# Mutating a nanobody against a TNase-like protein

The target is a TNase-like domain-containing protein from Alphaproteobacteria, possibly just one domain of it: MAASVERVIDGDTVKMRARIWIDQELVISVRVAGIDAPELFRPKCAAEKARAREAKTFVENFLSSGEAVLRDVAYGKYAGRVVARIEAAGADLGEALVAEGLAVNGARGSWCAGA

The starting nanobody, numbered sequentially along its chain: QVQLQESGGGLVQAGGSLRLSCAASGSGLPLFIMGWYRQAPGKEREFVAGIRLSDRTNYADSVKGRFTISRDNAKNTVYLQMNSLKPEDTAVYYCAVATNYRSYGSTYSVSAYDYWGQGTQVTVSS

The predicted pose of the binder on its target:
């Protein structure tokens, strides 16, 4: 599913305009499937906030073309929210975040363990 | 294919400053790491500075506090501001980029980069 970037919210959430049909677009919040990124808005510590800012910057630059492909799209908890893989230029955003140490696979990361 | 073009090298007196630039072209792939390496005659190529998509920067101990790496994503360009230059900084400076996040891990080794520039000479006179 083709999509354009409206706004990067944080390291695992992107507001996107998805093309659902000929001349039809839907604005949705996309959560990156299968990863946990540090929390930007309610971080548990300064280290988590710093990593959350790095992750958001990474996503903004990863998606800087403004164009992406959504894969394995599933409904999230709320209307207008989906869980999906996000690809740009042949690279998977979730895999790239994990490789950078800006996310972990699975549902929970520890972003406040010692320095 | 990514093509890298360095500029800004030259001759400068000790204590002076230079600003190197490296423009990347030829690929839509993310430039996950952009970095600078240098090689003096008879020595191995050594890491100078790197910047990641997250804006996280890293520096060799020998240049910390004197050199600053930055990038302009709109121009796909990385810069190296070199201040308080010493004769020991004399080298060919190489720009490099990593486009494959699956191969570079967490290191700044030369094997992490899949494209390299031709190099620009920096000469610092005493």
């Amino acid at each position: 599913m083709a999509a354009s970037v409206e706004r990067v919210i944080d390291g695992d959430t992107v507001k996107m305009r998805a093309r659902i049909w000929i001349d039809q677009e839907l604005v949705i919040s996309v959560r990156v499937a299968g990863i946990d990124a540090p929390e930007l808005f309610r971080p548990k510590c300064a280290a988590e906030k710093a990593r959350a800012r790095e992750a958001k910057t990474f996503v903004e630059n990863f998606l800087s073309s403004g164009e992406a492909v959504l894969r394995d799209v599933a409904y999230g908890k709320y209307a207008g929210r989906v869980v999906a893989r996000i690809e740009a230029a042949g690279a998977d955003l979730g895999e790239a975040l994990v490789a950078e140490g800006l996310a972990v696979n699975g549902a929970r990361g520890s972003w406040c363990a010692g320095a | 294919q990514v093509q890298l073009q360095e500029s800004g090298g030259g001759l400068v007196q000790a204590g002076g400053s230079l600003r190197l630039s490296c423009a990347a072209s030829g690929s839509g792939l993310p430039l996950f790491i952009m970095g600078w390496y240098r090689q003096a005659p008879g020595k191995e190529r050594e890491f100078v500075a790197g910047i990641r998509l997250s804006d996280r920067t890293n520096y060799a101990d020998s240049v910390k506090g004197r050199f600053t790496i930055s990038r302009d994503n709109a121009k796909n360009t990385v810069y190296l501001q070199m201040n308080s230059l010493k004769p020991e900084d004399t080298a060919v400076y190489y720009c490099a980029v990593a486009t494959n996040y699956r191969s570079y891990g967490s290191t700044y080794s030369v094997s992490a980069y899949d494209y390299w520039g031709q190099g620009t000479q920096v000469t610092v006179s005493s």

Every structure and binding outcome described here is a computational prediction, with no measurement behind it.

1. The first design makes two mutations in the nanobody, F32→M and Y104→H. F32, in CDR1, rests against the target's F58, F62 and A96, while Y104, in CDR3, hydrogen-bonds to its E100. The pair comes out far behind the starting design in the prediction, with no reliable binding pose. Flexible methionine may be a poor substitute for a flat ring, though either mutation could be responsible.

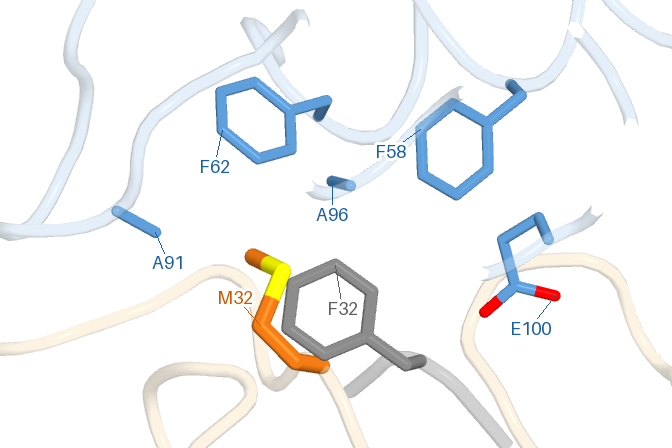
F32→M near the target's F58, F62 and A96, with the old side chain gray, the new one orange and target residues blue. Each close-up shows one of several predicted models, with close polar atoms joined by dashes; the text counts only contacts that most of the models share.

2. Next, F32→K is paired with Y101→F. In CDR3, Y101 lies across the target's A91, E95, A96 and A99, and hydrogen-bonds to E95. By the model, this design is far less likely to bind, and its placement is uncertain. Lysine would bring a charge to a greasy patch, and phenylalanine lacks tyrosine's hydrogen-bonding hydroxyl.

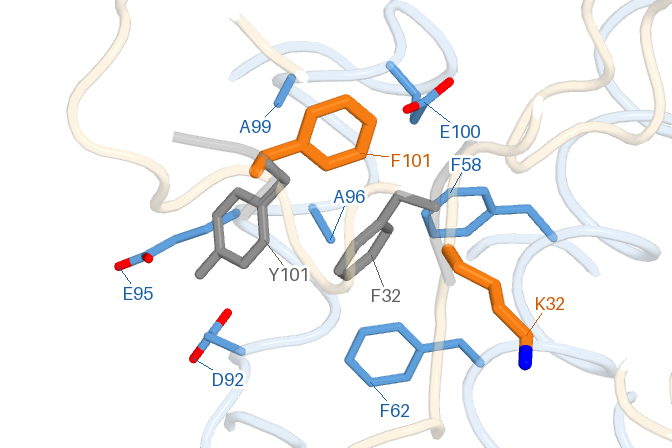
Y101→F and F32→K, overlaid on the earlier pose near the target's F58, F62 and E95.

3. R56→W and Y101→R change both CDR2 and CDR3. R56 forms a salt bridge with the target's E54, but also sits near the like-charged R51; Y101 covers the alanines around E95. The combination is computed to be strongly unfavorable, with no dependable pose. Losing the salt bridge may cost more than relieving the repulsion gains, and arginine may suit the alanine surface poorly.

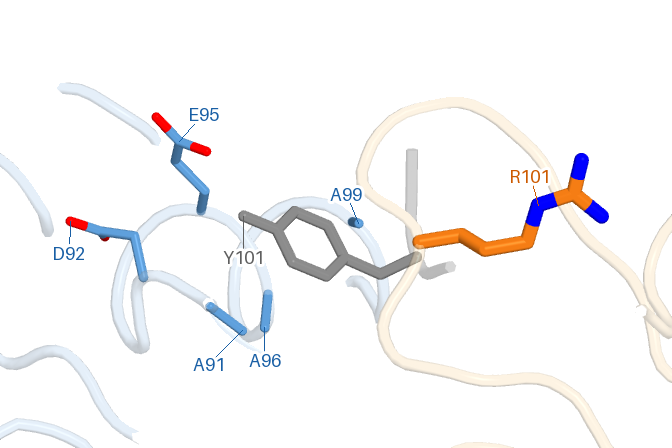
Y101→R, superimposed on the earlier pose beside the target's E95, A96 and A99.

4. This design combines F32→Y with L53→F. Like F32, the CDR2 residue L53 touches the target's F58 and F62; it also meets N61 and hydrogen-bonds to it through the backbone. The design comes out well behind in the prediction, and the model cannot place it with confidence. Enlarging two side chains against the same phenylalanines may crowd them.

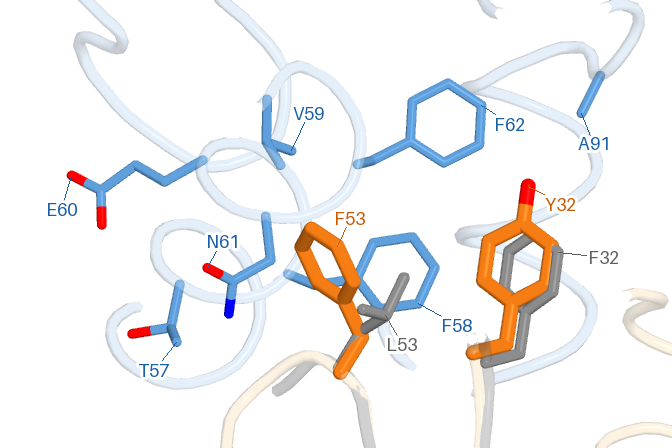
L53→F and F32→Y, laid over the earlier pose by the target's F58, N61 and F62.

5. F32→Y returns alongside Y101→P and S103→P. F32 and Y101 hold the hydrophobic contacts described above, while S103 has no consistent contact. The trio comes out ahead in the prediction and becomes the current lead. Y32 keeps the target's F58 and F62, P101 sits against A96, A99 and E100, and P103 grazes A99. Nearby, the nanobody's R102 trades a salt bridge with E95 for a backbone hydrogen bond to E100, and Y104 shifts from E100 to R51 and E54. The prolines may stiffen CDR3 in a useful shape, though no mutation can be credited alone. Tyrosine at 32 can evidently be accommodated, casting suspicion on L53→F in design 4.

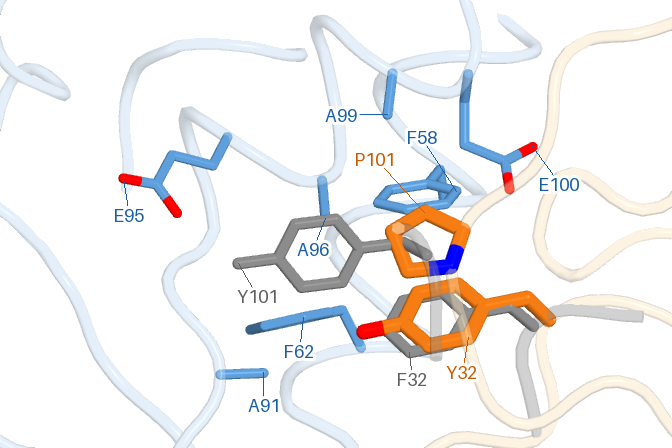
Y101→P and F32→Y with the target's F58, F62, A96, A99 and E100.

6. On the current lead come L53→S, S54→T and P101→E. The nanobody's L53 leans on the target's phenylalanines, S54 touches the target's E54, and P101 adjoins A96, A99 and E100. Together the mutations are computed to be highly unfavorable, leaving no trustworthy pose. Serine would give up leucine's hydrophobic bulk, and glutamate would put a negative charge beside E100.

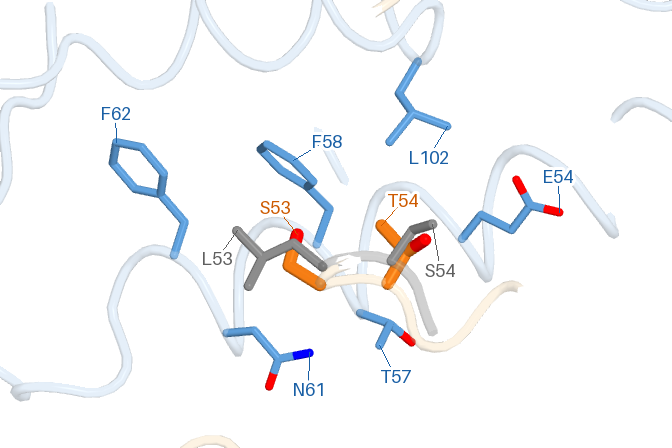
L53→S and S54→T, overlaid on the earlier pose near the target's E54, F58, N61 and F62.

7. Y32→D and Y104→V replace two tyrosines, the first against the target's F58 and F62, the second hydrogen-bonded to R51 and E54. The model finds binding much less likely and settles on no convincing arrangement. Burying aspartate against two aromatic rings is probably costly, although valine also forfeits the hydrogen bonds.

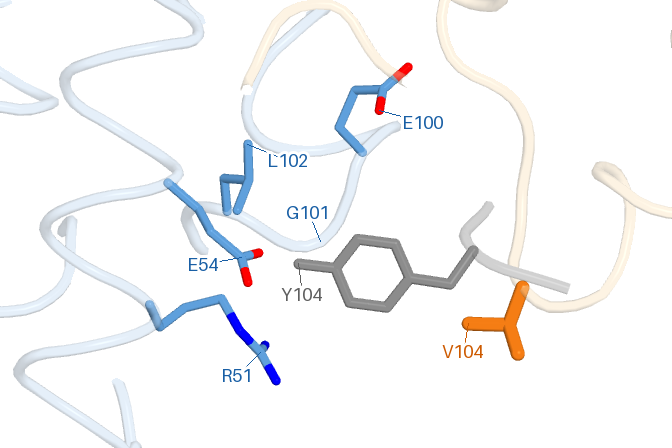
Y104→V, superimposed on the earlier pose beside the target's R51 and E54.

8. Two conservative mutations follow, R102→K and Y104→F. R102 binds the target's E100 through its backbone, and Y104 hydrogen-bonds to R51 and E54. The prediction is about level with the current lead, which stays. K102 preserves the backbone bond, while F104 rests on the target's R51 and L102 without hydrogen bonds. The tyrosine hydroxyl thus looks dispensable here.

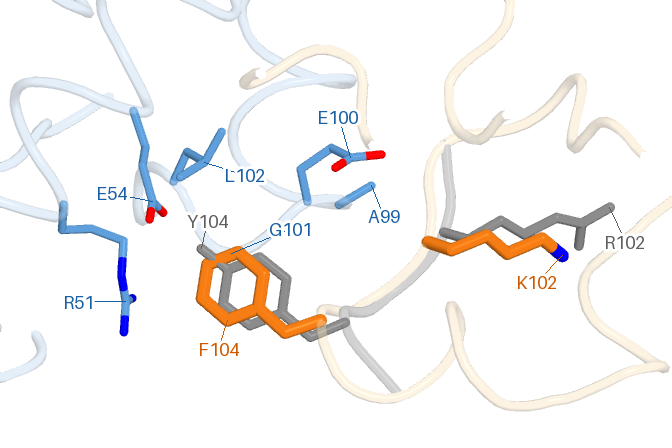
Y104→F and R102→K near the target's R51, E54, E100 and L102.

9. L53→I alters the side chain facing the target's F58, N61 and F62, and Y104→L the one at R51 and E54. This design falls far behind in the prediction, without a credible pose. Isoleucine matches leucine in size but branches closer to the backbone, so shape may matter at 53. The lost ring at 104 could also contribute.

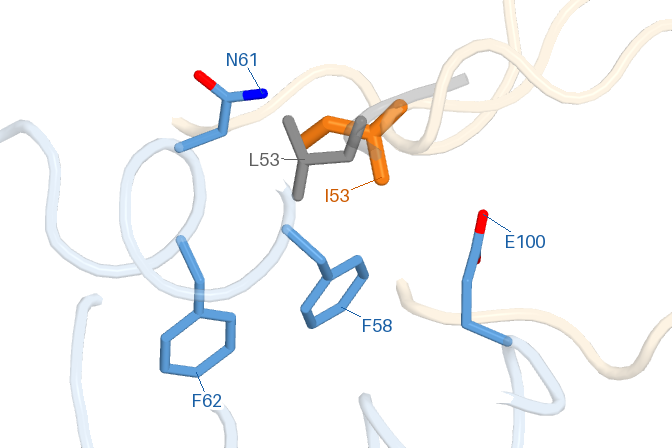
L53→I beside the target's F58, N61 and F62.

10. Here L53→M and S54→A join R102→K. The old residues meet the target's F58–F62 stretch, E54 and E100, respectively. By the model, the design is less likely to bind. M53 and A54 retain their predecessors' contacts, but K102 loses the backbone bond. Y32 also slips off F62 and P101 off E100, while Y104 gains contact with E100. Since K102 kept its bond in design 8, the CDR2 mutations may be nudging the whole interface.

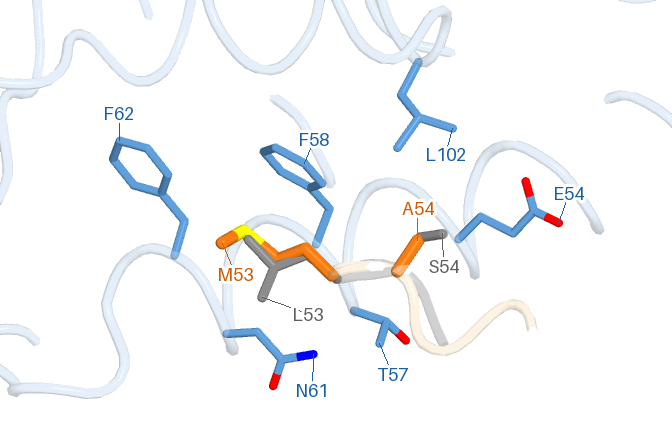
L53→M and S54→A with the target's E54, F58, N61 and F62.

11. R52→E and L53→Y change neighbors in CDR2. R52 makes a salt bridge with the target's E100, and L53 sits against F58, N61 and F62. The result is computed to be very unfavorable, and no pose is well supported. Charge reversal would turn attraction into repulsion, and tyrosine may be too large for leucine's space.

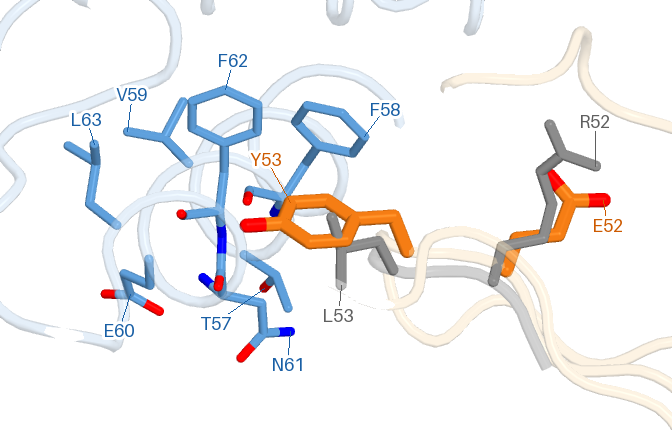
L53→Y and R52→E, laid over the earlier pose near the target's F58, N61 and F62.

12. P30→I, in CDR1, is paired with S109→R, in CDR3. P30 touches the target's F62, while S109 makes no lasting contact. The model rates this design more likely to bind, and it becomes the current lead. I30 keeps F62 and also reaches A89, in a target loop; R109 still has no stable partner. The extra hydrophobic contact is the likeliest explanation, though an indirect effect of the arginine remains possible.

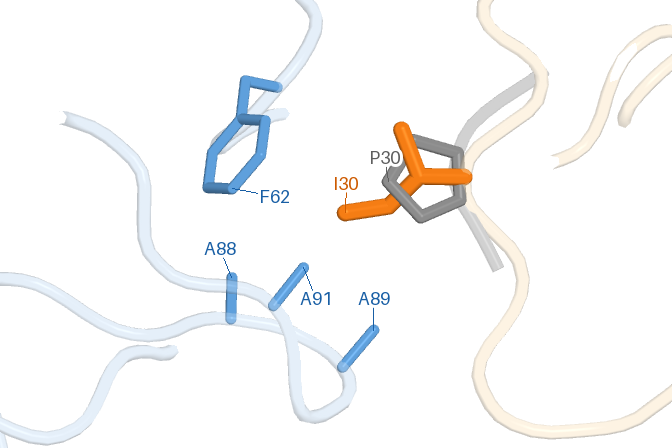
P30→I beside the target's F62 and A89.

13. I30→A and Y32→V shrink two CDR1 side chains, which between them cover the target's F58, F62 and A89. The design comes out far behind in the prediction, and its position on the target is unresolved. Both replacements are nonpolar, suggesting that this patch needs enough bulk as well as the right chemistry.

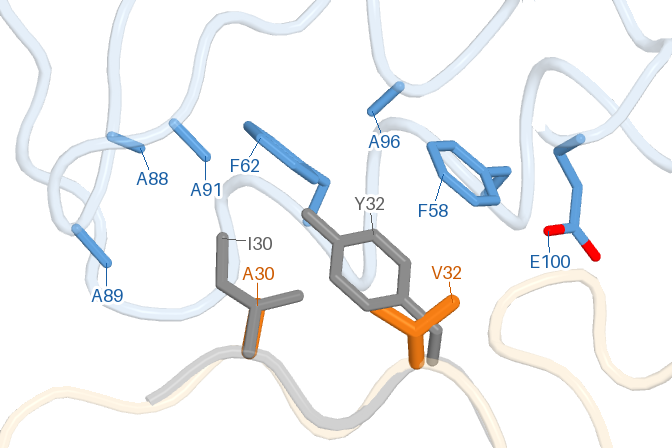
Y32→V and I30→A near the target's F58, F62 and A89.

14. P101→A and Y104→T come next. P101 touches the target's A96, A99 and E100, whereas in the current lead Y104 only brushes E54 and E100. The computed outcome is essentially unchanged, so the current lead stays. A101 contacts just A96, and T104 skims E100. In this setting, neither the proline ring nor an aromatic side chain at 104 seems essential.

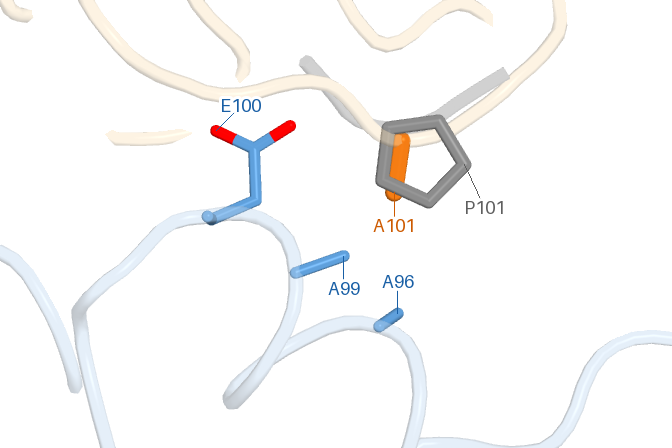
P101→A with the target's A96, A99 and E100.

15. This design joins G28→I to L53→F. G28, in CDR1, makes only glancing contact with the target's A89, while L53 meets F58, N61 and F62. Binding is far less likely by the model, which offers no firm pose. The echo of design 4 suggests that a ring fits badly at 53, although replacing glycine may also strain CDR1.

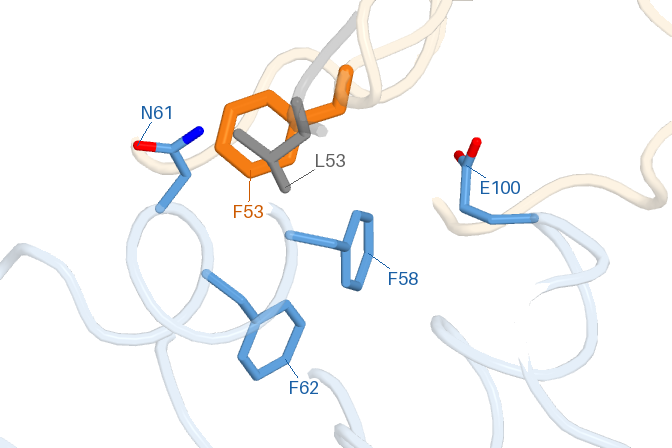
L53→F beside the target's F58, N61 and F62.

16. D55→L and R102→G each remove a charge. D55, in CDR2, touches the target's T57 and hydrogen-bonds to N61; R102 holds E100 through its backbone. The pair is computed to be favorable, giving a new current lead. L55 stays against T57 without the hydrogen bond, and G102 keeps the backbone bond. Leucine may be easier to bury than aspartate, and glycine may let CDR3 settle more comfortably, but the contacts alone do not explain the gain.

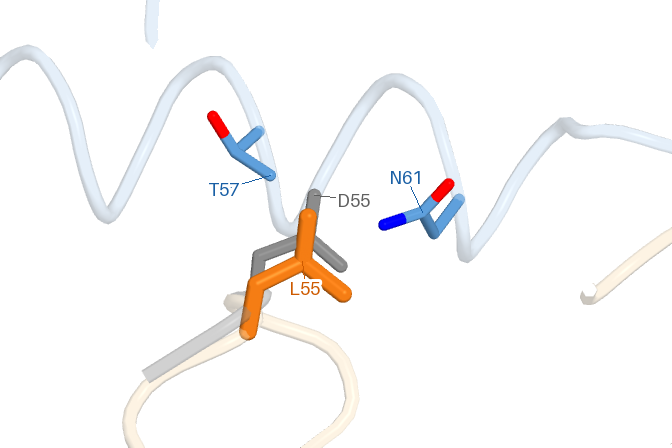
D55→L with the target's T57 and N61.

17. G28→P, R52→E and L53→H arrive together. G28 grazes the target's A89, R52 pairs with E100, and L53 lies against F58, N61 and F62. The prediction puts this design far behind, with no assured pose. As in design 11, glutamate would face glutamate and a ring would replace leucine, while proline adds a backbone constraint.

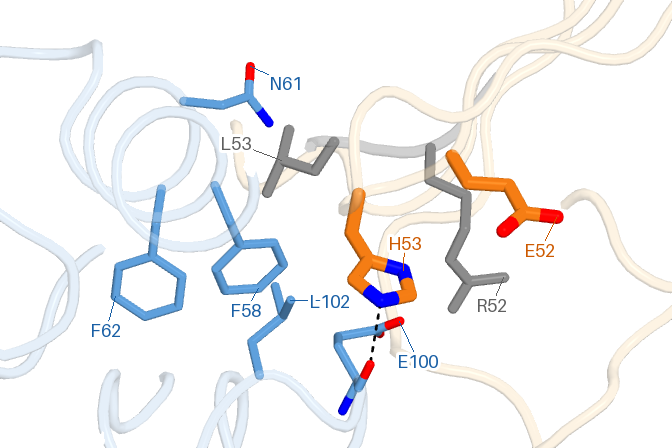
L53→H and R52→E near the target's F58, N61, F62 and E100.

18. I30→P and G102→R restore two starting residues. I30 spans the target's F62 and A89, and G102 makes the backbone bond to E100. The reversal is computed to be strongly unfavorable. P30 keeps F62 but loses A89, while R102 retains the bond. This supports the value of I30, G102 or both, though one lost contact hardly explains so large a drop.

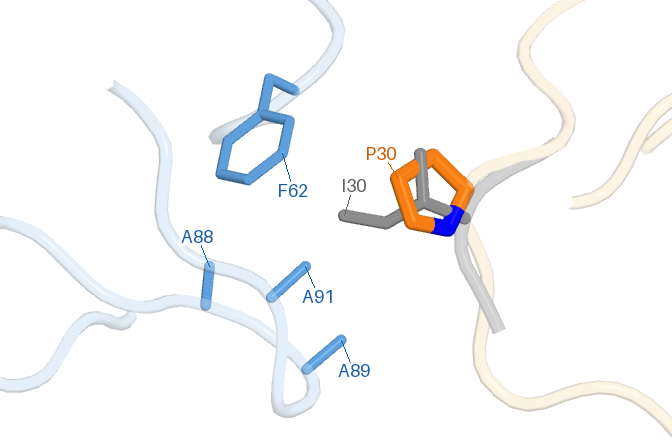
I30→P beside the target's F62 and A89.

Design 16 is the best overall, far ahead of the start in the prediction and with a confidently modelled interface. It carries P30→I, F32→Y, D55→L, Y101→P, R102→G, S103→P and S109→R.

Its sequence: QVQLQESGGGLVQAGGSLRLSCAASGSGLILYIMGWYRQAPGKEREFVAGIRLSLRTNYADSVKGRFTISRDNAKNTVYLQMNSLKPEDTAVYYCAVATNPGPYGSTYRVSAYDYWGQGTQVTVSS

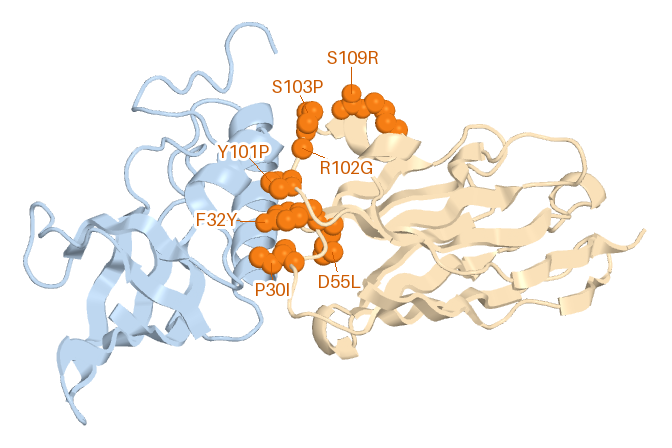
The final complex, with the target pale blue, the nanobody pale orange and side chains that differ from the start as orange spheres.

What does this target want from a binder? Mutations always came in groups, so single-position preferences are inferences. The predictions favor hydrophobic cover over the target's F58 and F62: isoleucine at nanobody position 30, also reaching A89, an aromatic ring at 32, and leucine at 53. Every design that replaces L53 falls behind, as does every one with a nonaromatic residue at 32.

Around that core, the predictions favor keeping the nanobody's R52 and R56 for salt bridges to the target's E100 and E54, and its framework N73 for a hydrogen bond to N61. The best design also sets leucine at 55 against T57. In CDR3, a compact proline or alanine at 101 suits the surface around the target's A96, and position 102 binds E100 through its backbone, for which glycine suffices. Position 104 can accept phenylalanine or threonine in the settings tried. The modelled results argue against charges at 32 or 101, a negative charge at 52, rings at 53, and shrinking the side chains that cover the two phenylalanines.